Q: The target is SirA, the sporulation inhibitor of replication protein from Bacillaceae.

Target sequence: MVLIKDAYFDCFLYEDSSLAHYIHHLLEEKKVSLEDDISKLNFDLANHQQVAEMITTNVLGINKVRVYSLKMNQRDFVFIFALSEEEAIQLYEKTFHQKPLNCHESLLDFEFYRGMEVVSFRDRRMEFGCFPAIAGYFSRER

Starting minibinder: MPEYKAIRREIEDEGNGRYLIIATYEDEDGNEITFRFRVKASKYEIQDIADARIDSGLAILNQ

Here is the predicted structure of the unmutated complex.
């Protein structure tokens, strides 16, 4: 049994904007509830123009927070969750009191070690309540 | 500054449309680094997605 709430959460985790906004719309119109089985999702019940407008304006804020790799020195990098490259650089400068050597947008699919556990930035991002934030560190060693 | 190249690509099917991509890179001195990417993909897309992730990891290493 797969509940609508599980599908809805997965949309945010994997940034499926279209599906997220469709489910959101059906919930707002009280056509379904979060505790309903996934089989009750019927997009024929949706006002497609309203959903399209919500997707365009991105009312759910999906894909707003990205992850950036900022080079600290020859070997060391810090990853920062931020809305933009500029915001990531600003947090870096505030935290480390110097400019990063460069900054590149990274991937949420990238995994890093947290102790013995491996965690993706996608999962890590869900743990934060506010942004920008330091997501992790990486060293090339040698 | 070392320059890396991709030397190995591994794809593990974890079921339910999820894959683990393991990319291994080597610098000019033979030092190896491994990156891991966990993705949601179809079996028809996974080869292309893995290539793209490997290229992205290389761009970070040579950043």
């Amino acid at each position: 049994m797969v509940l609508i709430k599980d599908a809805y959460f997965d949309c945010f985790l994997y940034e499926d904007s279209s599906l997220a906004h469709y489910i959101h719309h059906l919930l707002e119109e009280k056509k379904v509830s979060l505790e309903d089985d996934i089989s009750k999702l019927n997009f024929d019940l949706a006002n497609h123009q309203q959903v399209a407008e919500m997707i365009t304006t991105n009312v759910l804020g999906i894909n707003k927070v990205r992850v950036y790799s900022l080079k600290m020195n020859q070997r060391d990098f810090v990853f920062i969750f931020a809305l933009s490259e500029e915001e990531a650089i600003q947090l870096y400068e505030k935290t480390f009191h110097q400019k990063p050597l460069n900054c590149h947008e990274s991937l949420l699919d990238f995994e890093f070690y947290r102790g013995m556990e491996v965690v993706s930035f996608r999962d890590r991002r869900m743990e934060f309540g506010c942004f920008p934030a330091i997501a992790g560190y990486f060293s090339r060693e040698r | 500054m070392p320059e890396y190249k991709a030397i190995r690509r591994e794809i593990e099917d974890e079921g339910n449309g999820r894959y683990l991509i393991i990319a291994t890179y080597e610098d000019e001195d033979g030092n190896e680094i491994t990156f891991r990417f966990r993705v949601k993909a179809s079996k028809y897309e996974i080869q292309d997605i893995a290539d793209a992730r490997i290229d992205s990891g290389l761009a970070i290493l040579n950043q």

All structures and binding effects here are calculated, not measured.

In the first trial, what does Ile33Glu/Arg36Ile/Leu61His/Gln63Arg do to the binder?

A: Predicted affinity decreases sharply, and no reliable complex emerges. In the starting design, which is the first reference, Ile33 and Leu61 rest on the target's Phe138, Arg36 forms a salt bridge with its Glu111, and Gln63 hydrogen-bonds to its Ser69 and Asn102. All these side chains change at once, so the cause cannot be isolated.

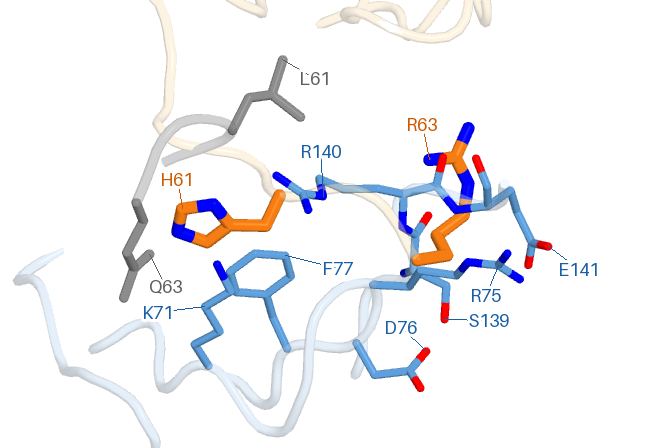
Gln63Arg and Leu61His overlaid on the reference pose near target Lys71, Phe77 and Arg140, with old side chains gray, new ones orange and target residues blue. Throughout, dashed lines are the polar contacts of just the one model drawn; the discussion ignores those that don't recur across predictions.

Q: What about Leu20Gln/Ile33Gln?

A: Predicted affinity increases, making this the reference. On the binder's second strand, Leu20 only grazes target Glu111, whereas Gln20 hydrogen-bonds to it. On the third strand, Gln33 keeps the contact with target Phe138 and bonds to the backbone of target Glu141. These amides seem to suit their polar neighbors well enough to offset losing Arg36's salt bridge and Ile60's contact with target Phe110.

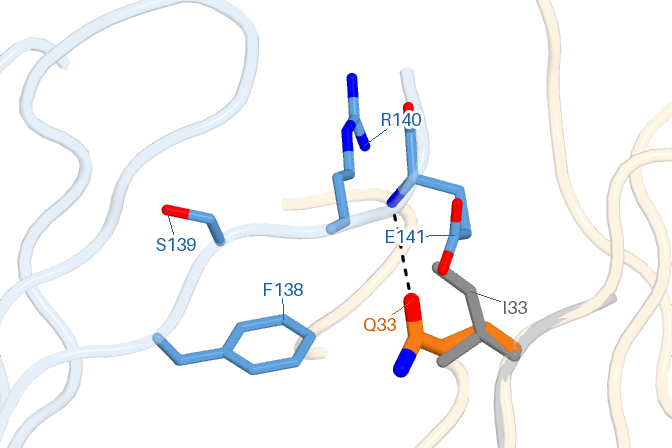
Ile33Gln beside target Phe138, Arg140 and Glu141.

Q: How does Arg18Leu/Arg38Asn fare?

A: It is predicted to be harmless but no better, so the reference stays. Leu18 lies against target Tyr14, and the salt bridges from binder Arg18 and Lys40 to target Asp10 disappear. Asn38 keeps arginine's backbone hydrogen bond to target Asp109, which needs no particular side chain. New contacts elsewhere, including binder Tyr4 with target Arg140, may compensate for the losses.

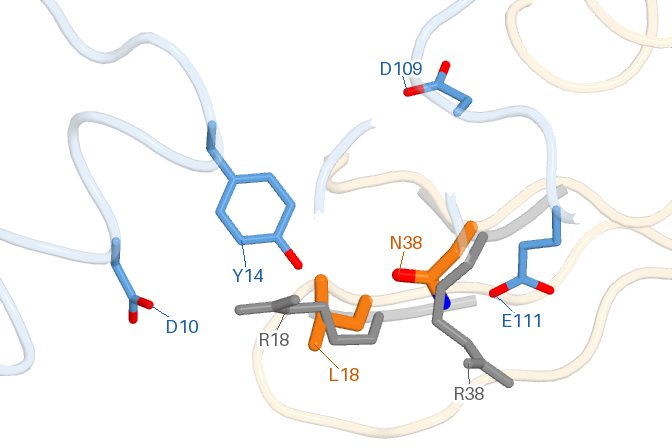
Arg38Asn and Arg18Leu with target Asp10, Tyr14, Asp109 and Glu111.

Q: And Asp27Asn/Glu32Gln/Phe35Asp/Leu61Trp?

A: The calculation strongly disfavors it and cannot place the binder with confidence. Asp27 and Glu32 hardly reach the target, but Phe35 sits against its Phe110 and Phe138, and Leu61 shares Phe138. A carboxylate among these rings is a plausible cause, as is the bulk of tryptophan.

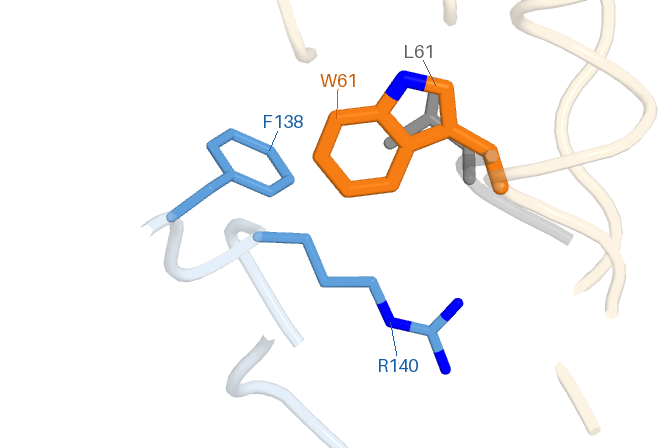
Leu61Trp overlaid on the reference pose beside target Phe138 and Arg140.

Q: What comes of Pro2Glu/Asp29Trp/Phe37Tyr/Arg53Leu?

A: It underperforms badly in silico, with no dependable pose. Loop residues Pro2 and Asp29 have little or no target contact. Phe37 lies on target Asp109 and Phe110, where an added hydroxyl may not fit, and leucine cannot reproduce the salt bridge from the helix's Arg53 to that aspartate.

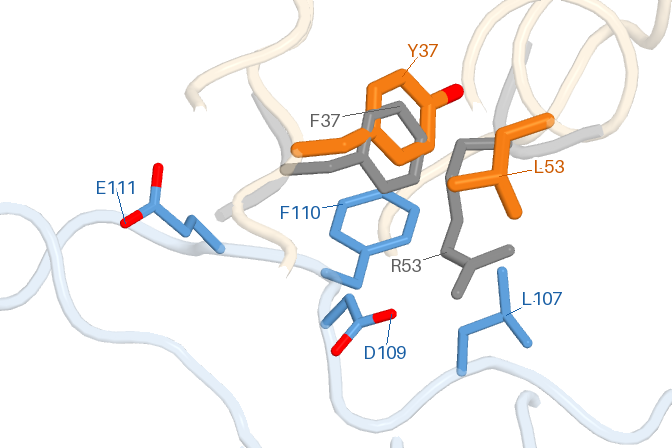
Phe37Tyr and Arg53Leu overlaid on the reference pose near target Leu107, Asp109 and Phe110.

Q: What is the effect of Arg36Tyr/Ile60Arg/Leu61Trp/Gln63Leu?

A: It is computed to be highly unfavorable, leaving the binding mode uncertain. Leucine lacks the amide through which Gln63 bonds to target Ser69 and Asn102. Larger residues also replace Ile60 and Leu61, which touch target Ser106 and Phe138 respectively, while a ring replaces Arg36 beside target Glu111. Lost bonds and crowding could both contribute.

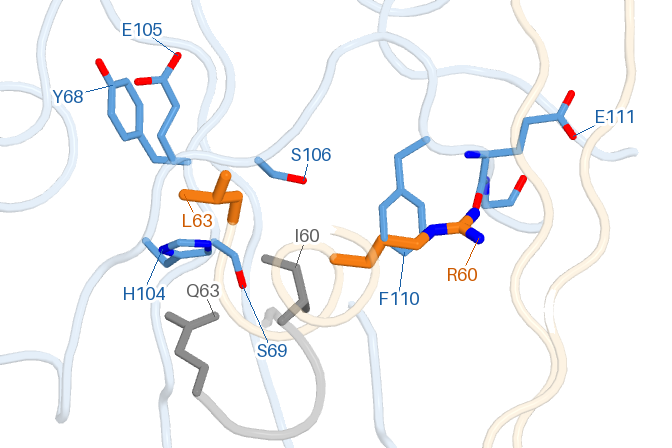
Gln63Leu and Ile60Arg overlaid on the reference pose near target Ser69, His104, Ser106 and Phe110.

Q: How about Asn31Ile/Arg36His/Leu61Ile/Gln63Asn?

A: Predicted affinity is essentially unchanged, and the reference stands. His36 retains the backbone pairing with target Glu111, and Ile31 makes fuller contact with target Glu141 and Arg142. Ile61 leaves target Phe138 but keeps its backbone bond to target Arg140. The shorter Asn63 loses target Ser69 yet still bonds to target Asn102 and Lys71, suggesting that keeping an amide preserves much of this anchor.

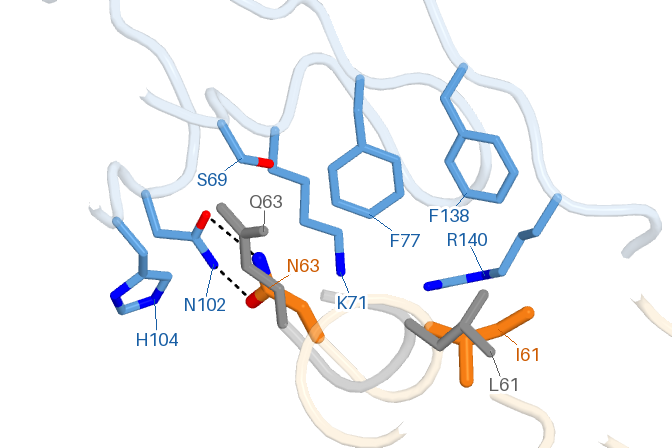
Gln63Asn and Leu61Ile among target Ser69, Lys71, Asn102, Phe138 and Arg140.

Q: What happens with Glu28Ala/Arg53His/Ser56Asp?

A: This variant outperforms the reference in silico and replaces it. His53 stays against target Leu107 and Asp109, exchanging arginine's salt bridge for a hydrogen bond, so a neutral polar partner may be enough for that aspartate. Asp56 touches target Leu107 as serine does, and position 28 has no lasting target contact either way. The contacts do not explain the gain.

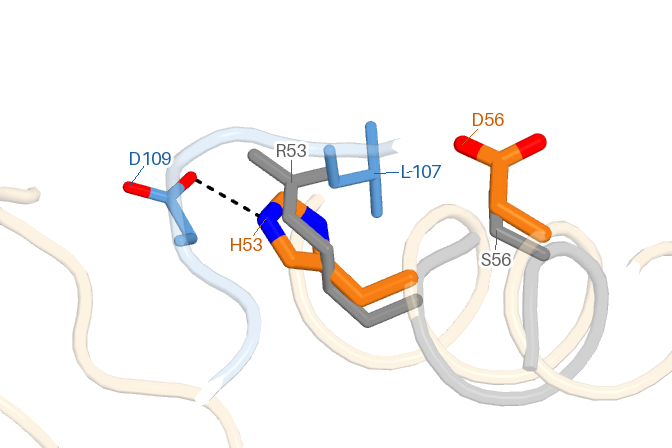
Arg53His and Ser56Asp beside target Leu107 and Asp109.

Q: What does Arg18Lys/Gln33Phe/Arg36His/Leu61Asp do?

A: Predicted affinity falls steeply, and no trustworthy pose remains. In the reference, Arg18 pairs with target Asp10, Arg36 bonds through its backbone to target Glu111, and Gln33 and Leu61 both touch target Phe138. Since His36 is tolerated in an earlier combination, the likelier culprits are a charge or an extra ring beside Phe138.

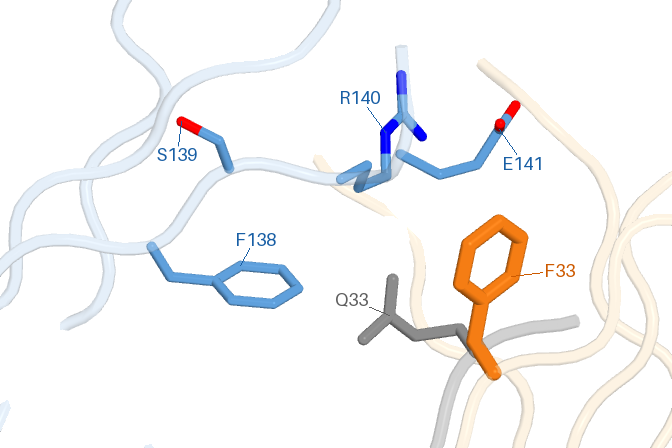
Gln33Phe overlaid on the reference pose near target Phe138, Arg140 and Glu141.

Q: And Pro2Ser/Glu14Leu/Arg36Lys?

A: The set is predicted to be very harmful, with no credible complex. Pro2 touches target Arg140, the binder's Glu14 has no steady target contact, and Arg36 bonds to target Glu111 through backbone atoms that lysine shares. Nothing in these contacts accounts for so large a loss.

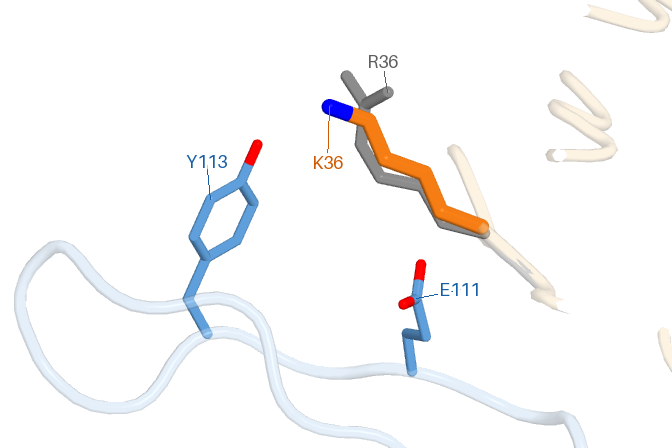
Arg36Lys overlaid on the reference pose beside target Glu111 and Tyr113.

Q: What about Leu61Gln/Gln63Thr, at the binder's C-terminus?

A: It is heavily disfavored by the calculation, which finds no convincing pose. Glutamine puts a polar group where Leu61 meets target Phe138. Threonine is short and branched, and probably cannot reach across target Ser69, Phe77, Asn102 and His104 as Gln63 does. Either substitution could be responsible.

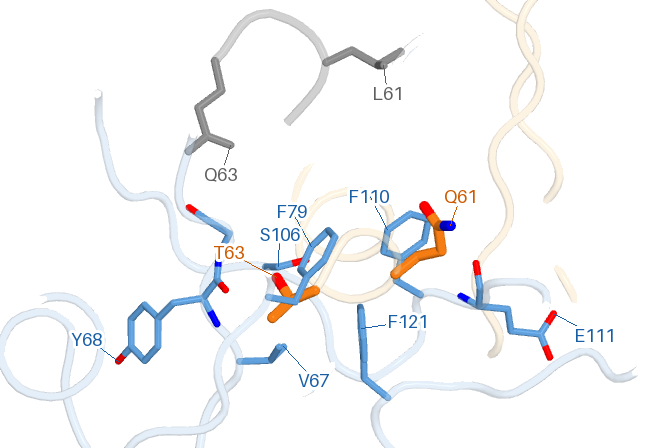
Gln63Thr and Leu61Gln overlaid on the reference pose near target Ser69, Phe79, Ser106 and Phe110.

Q: How does Gln20Val/Phe35Val/His53Leu/Gln63Arg compare?

A: It is computed to be far less favorable, and its placement is unreliable. Val20 and Leu53 cannot make the side-chain hydrogen bonds that Gln20 and His53 give to target Glu111 and Asp109. Val35 offers less surface to target Phe110 and Phe138, and arginine may be too long for the site that holds Gln63.

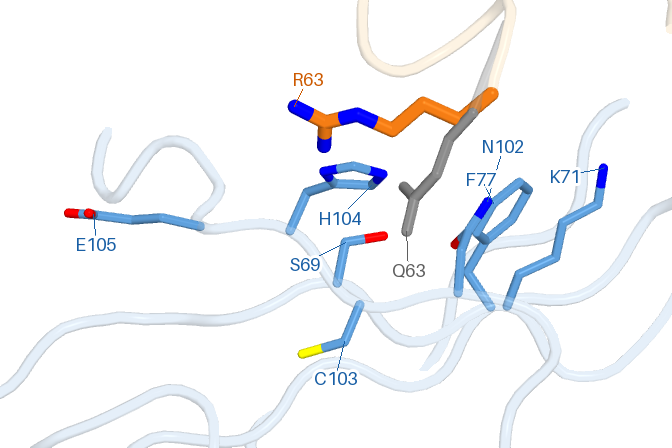
Gln63Arg near target Ser69, Phe77, Asn102 and His104.

Q: What follows from Tyr4Glu/Phe37Lys/Lys40Tyr/Leu61Ile?

A: A large decrease in predicted affinity, without a well-defined pose. Tyr4 only brushes the target, and Ile61 is tolerated in another combination. Suspicion falls more on replacing Phe37, whose ring covers target Leu107, Asp109 and Phe110, with a flexible charged chain, or on removing Lys40's charge beside target Tyr14.

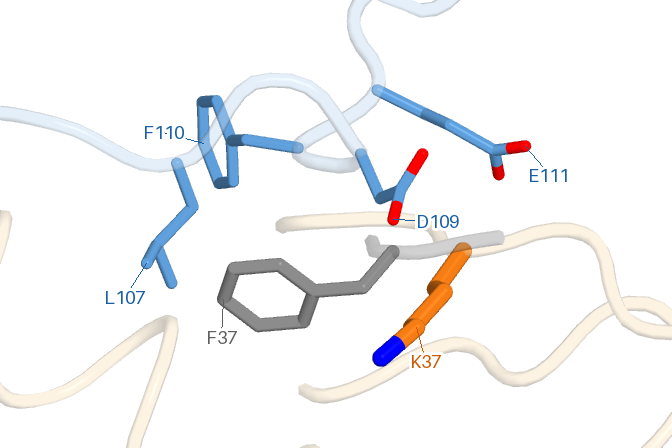
Phe37Lys with target Leu107, Asp109 and Phe110.

Q: What about the exchange Val39Lys/Lys40Val?

A: It severely underperforms in silico and yields no secure pose. Val39 touches target Asp109, while Lys40 lies along target Tyr14. Neighboring side chains on a strand point in opposite directions, so the exchange preserves net charge but may turn lysine toward the binder's core and away from the acidic residues around Tyr14.

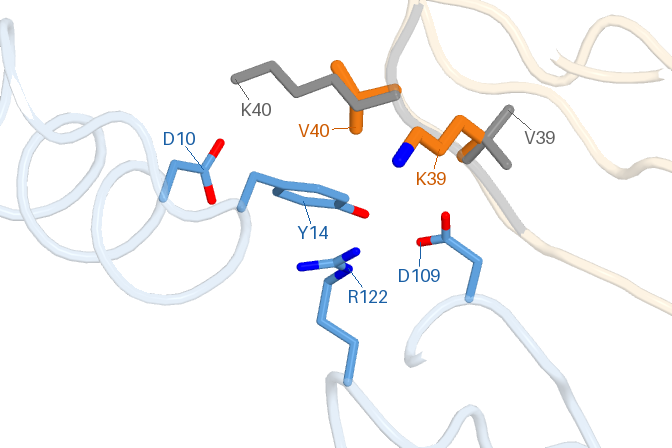
Lys40Val and Val39Lys overlaid on the reference pose near target Asp10, Tyr14 and Asp109.

Q: And Asn31Lys/Arg36Gln/Val39Thr/Lys40Gly?

A: It is predicted to be markedly harmful. Lys31 brings a positive charge close to target Arg142, while Thr39 and Gly40 nearly lose touch with target Asp109 and Tyr14. Gln36 keeps the backbone pairing with target Glu111, but Gln20's bond to that residue goes. New interactions, including a salt bridge from binder Arg38 to target Asp123, apparently do not make up the difference.

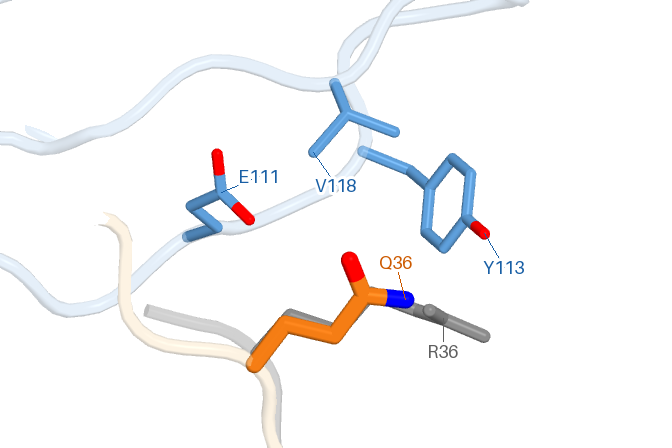
Arg36Gln beside target Glu111, Tyr113 and Val118.

Q: What does Phe37Leu/His53Tyr/Asp56Ser/Ile60Val give?

A: The calculation disfavors it by a wide margin, and the pose is in doubt. All these positions face the target's stretch from Ser106 to Phe110. Leu37 and Val60 are smaller than the residues they replace, and Tyr53 may be too large to mimic histidine's bond to target Asp109. Ser56, which restores the starting residue, is less suspect.

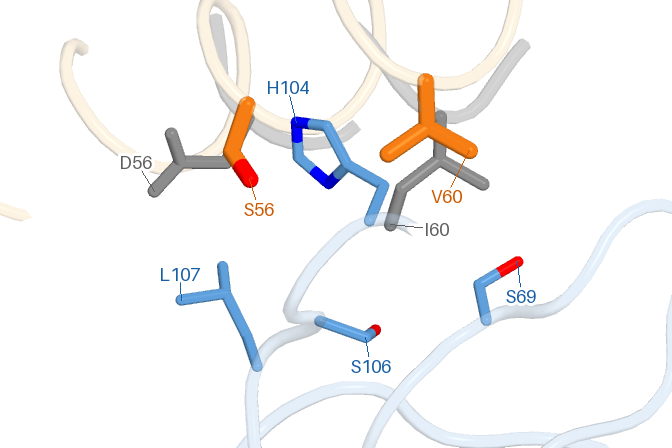
Ile60Val and Asp56Ser overlaid on the reference pose near target His104, Ser106 and Leu107.

Q: How does Pro2Ser/Lys40Arg/Asp55Glu/Leu58Ala turn out?

A: It is predicted to be helpful and becomes the reference. Arg40 keeps lysine's contact with target Tyr14 and adds a salt bridge to target Asp16, plausibly through its longer reach. Ser2 gives up proline's contact with target Arg140, and positions 55 and 58 make no steady target contact. Binder Met1 also meets target Gln74 and Arg36 regains its salt bridge, so Arg40 cannot take sole credit.

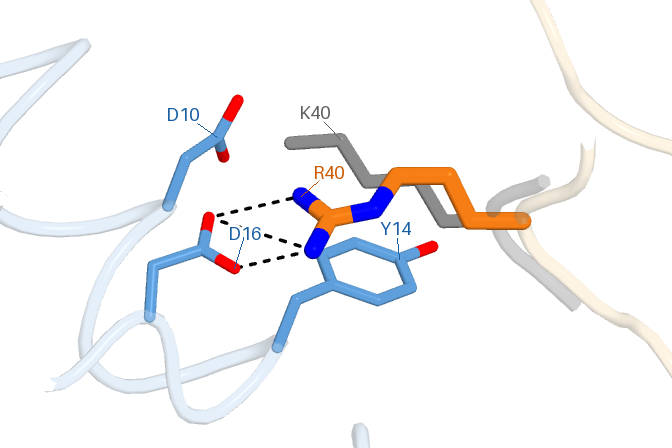
Lys40Arg with target Asp10, Tyr14 and Asp16.

Q: What about Phe35Val/Arg40Ser/Ile60Leu?

A: Predicted affinity decreases, so the reference is kept. Val35 still touches target Phe110 but loses target Phe138, and Ser40 stays by target Tyr14 without the salt bridge to target Asp16. Leu60 moves off target Ser106 and newly reaches target Phe79 and Phe138, seemingly too little to offset those losses.

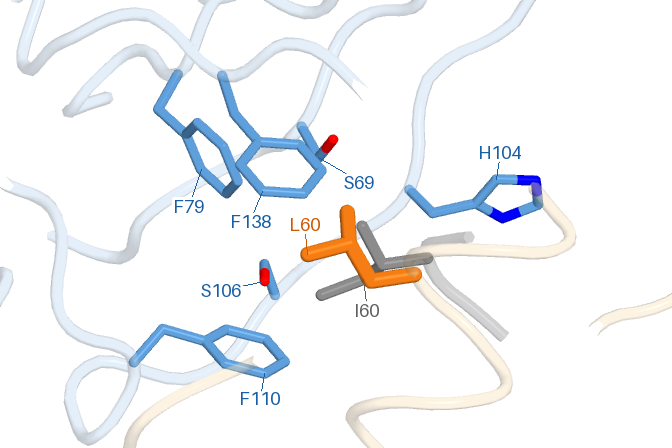
Ile60Leu among target Phe79, Ser106, Phe110 and Phe138.

Q: And Arg18Phe/Ala59Glu?

A: The pair is computed to be unfavorable and is not adopted. Phe18 lies against target Tyr14 but cannot hydrogen-bond to it as Arg18 does, and Arg40's salt bridge to target Asp16 also disappears. Position 59 only skims target His104 either way. Since Leu18 is tolerated earlier, the lost Asp16 pairing may matter more than the lost hydrogen bond.

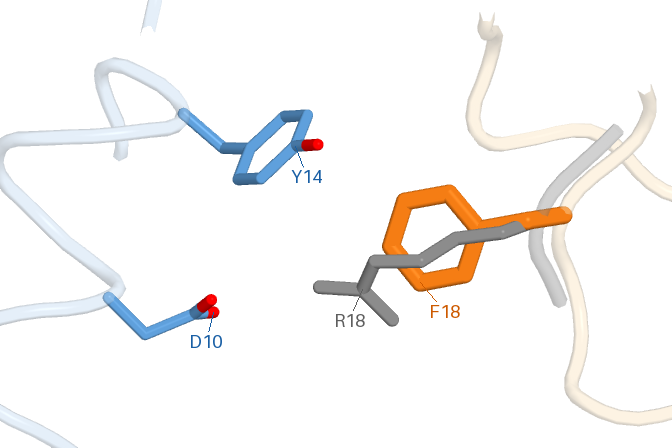
Arg18Phe beside target Asp10 and Tyr14.

Q: Which design is best overall?

A: The reference carrying Pro2Ser/Leu20Gln/Glu28Ala/Ile33Gln/Lys40Arg/Arg53His/Asp55Glu/Ser56Asp/Leu58Ala. It far outperforms the starting design in silico, and its interface is confidently predicted.

Final sequence: MSEYKAIRREIEDEGNGRYQIIATYEDADGNEQTFRFRVRASKYEIQDIADAHIEDGAAILNQ

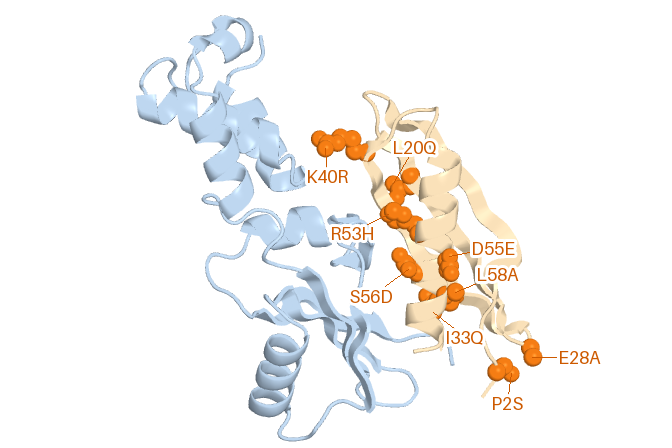
The final complex, with the target pale blue, the binder pale orange and side chains that differ from the start as orange spheres.

Q: What does this target want from a binder?

A: The predictions favor a strand whose backbone, at binder positions 36 and 38, pairs with target Glu111 and Asp109. Beside it, they favor Phe35, Phe37, Val39 and aliphatic residues at 60 and 61, together covering the target's surface from Ser106 to Phe110 and around Phe138.

The favored polar partners are Gln20 and Arg36 for target Glu111, Gln33 for the backbone of target Glu141, His53 for target Asp109, and Arg40 for target Tyr14 and Asp16. Position 63 fares best as an amide, with glutamine reaching both target Ser69 and Asn102.

The calculations disfavor variants that replace either binder phenylalanine, put polar or bulky residues at 61, drop the amide at 63, remove the positive charge at 40, or place lysine at 31 beside target Arg142. Because every trial combines substitutions, these single-position preferences remain inferences.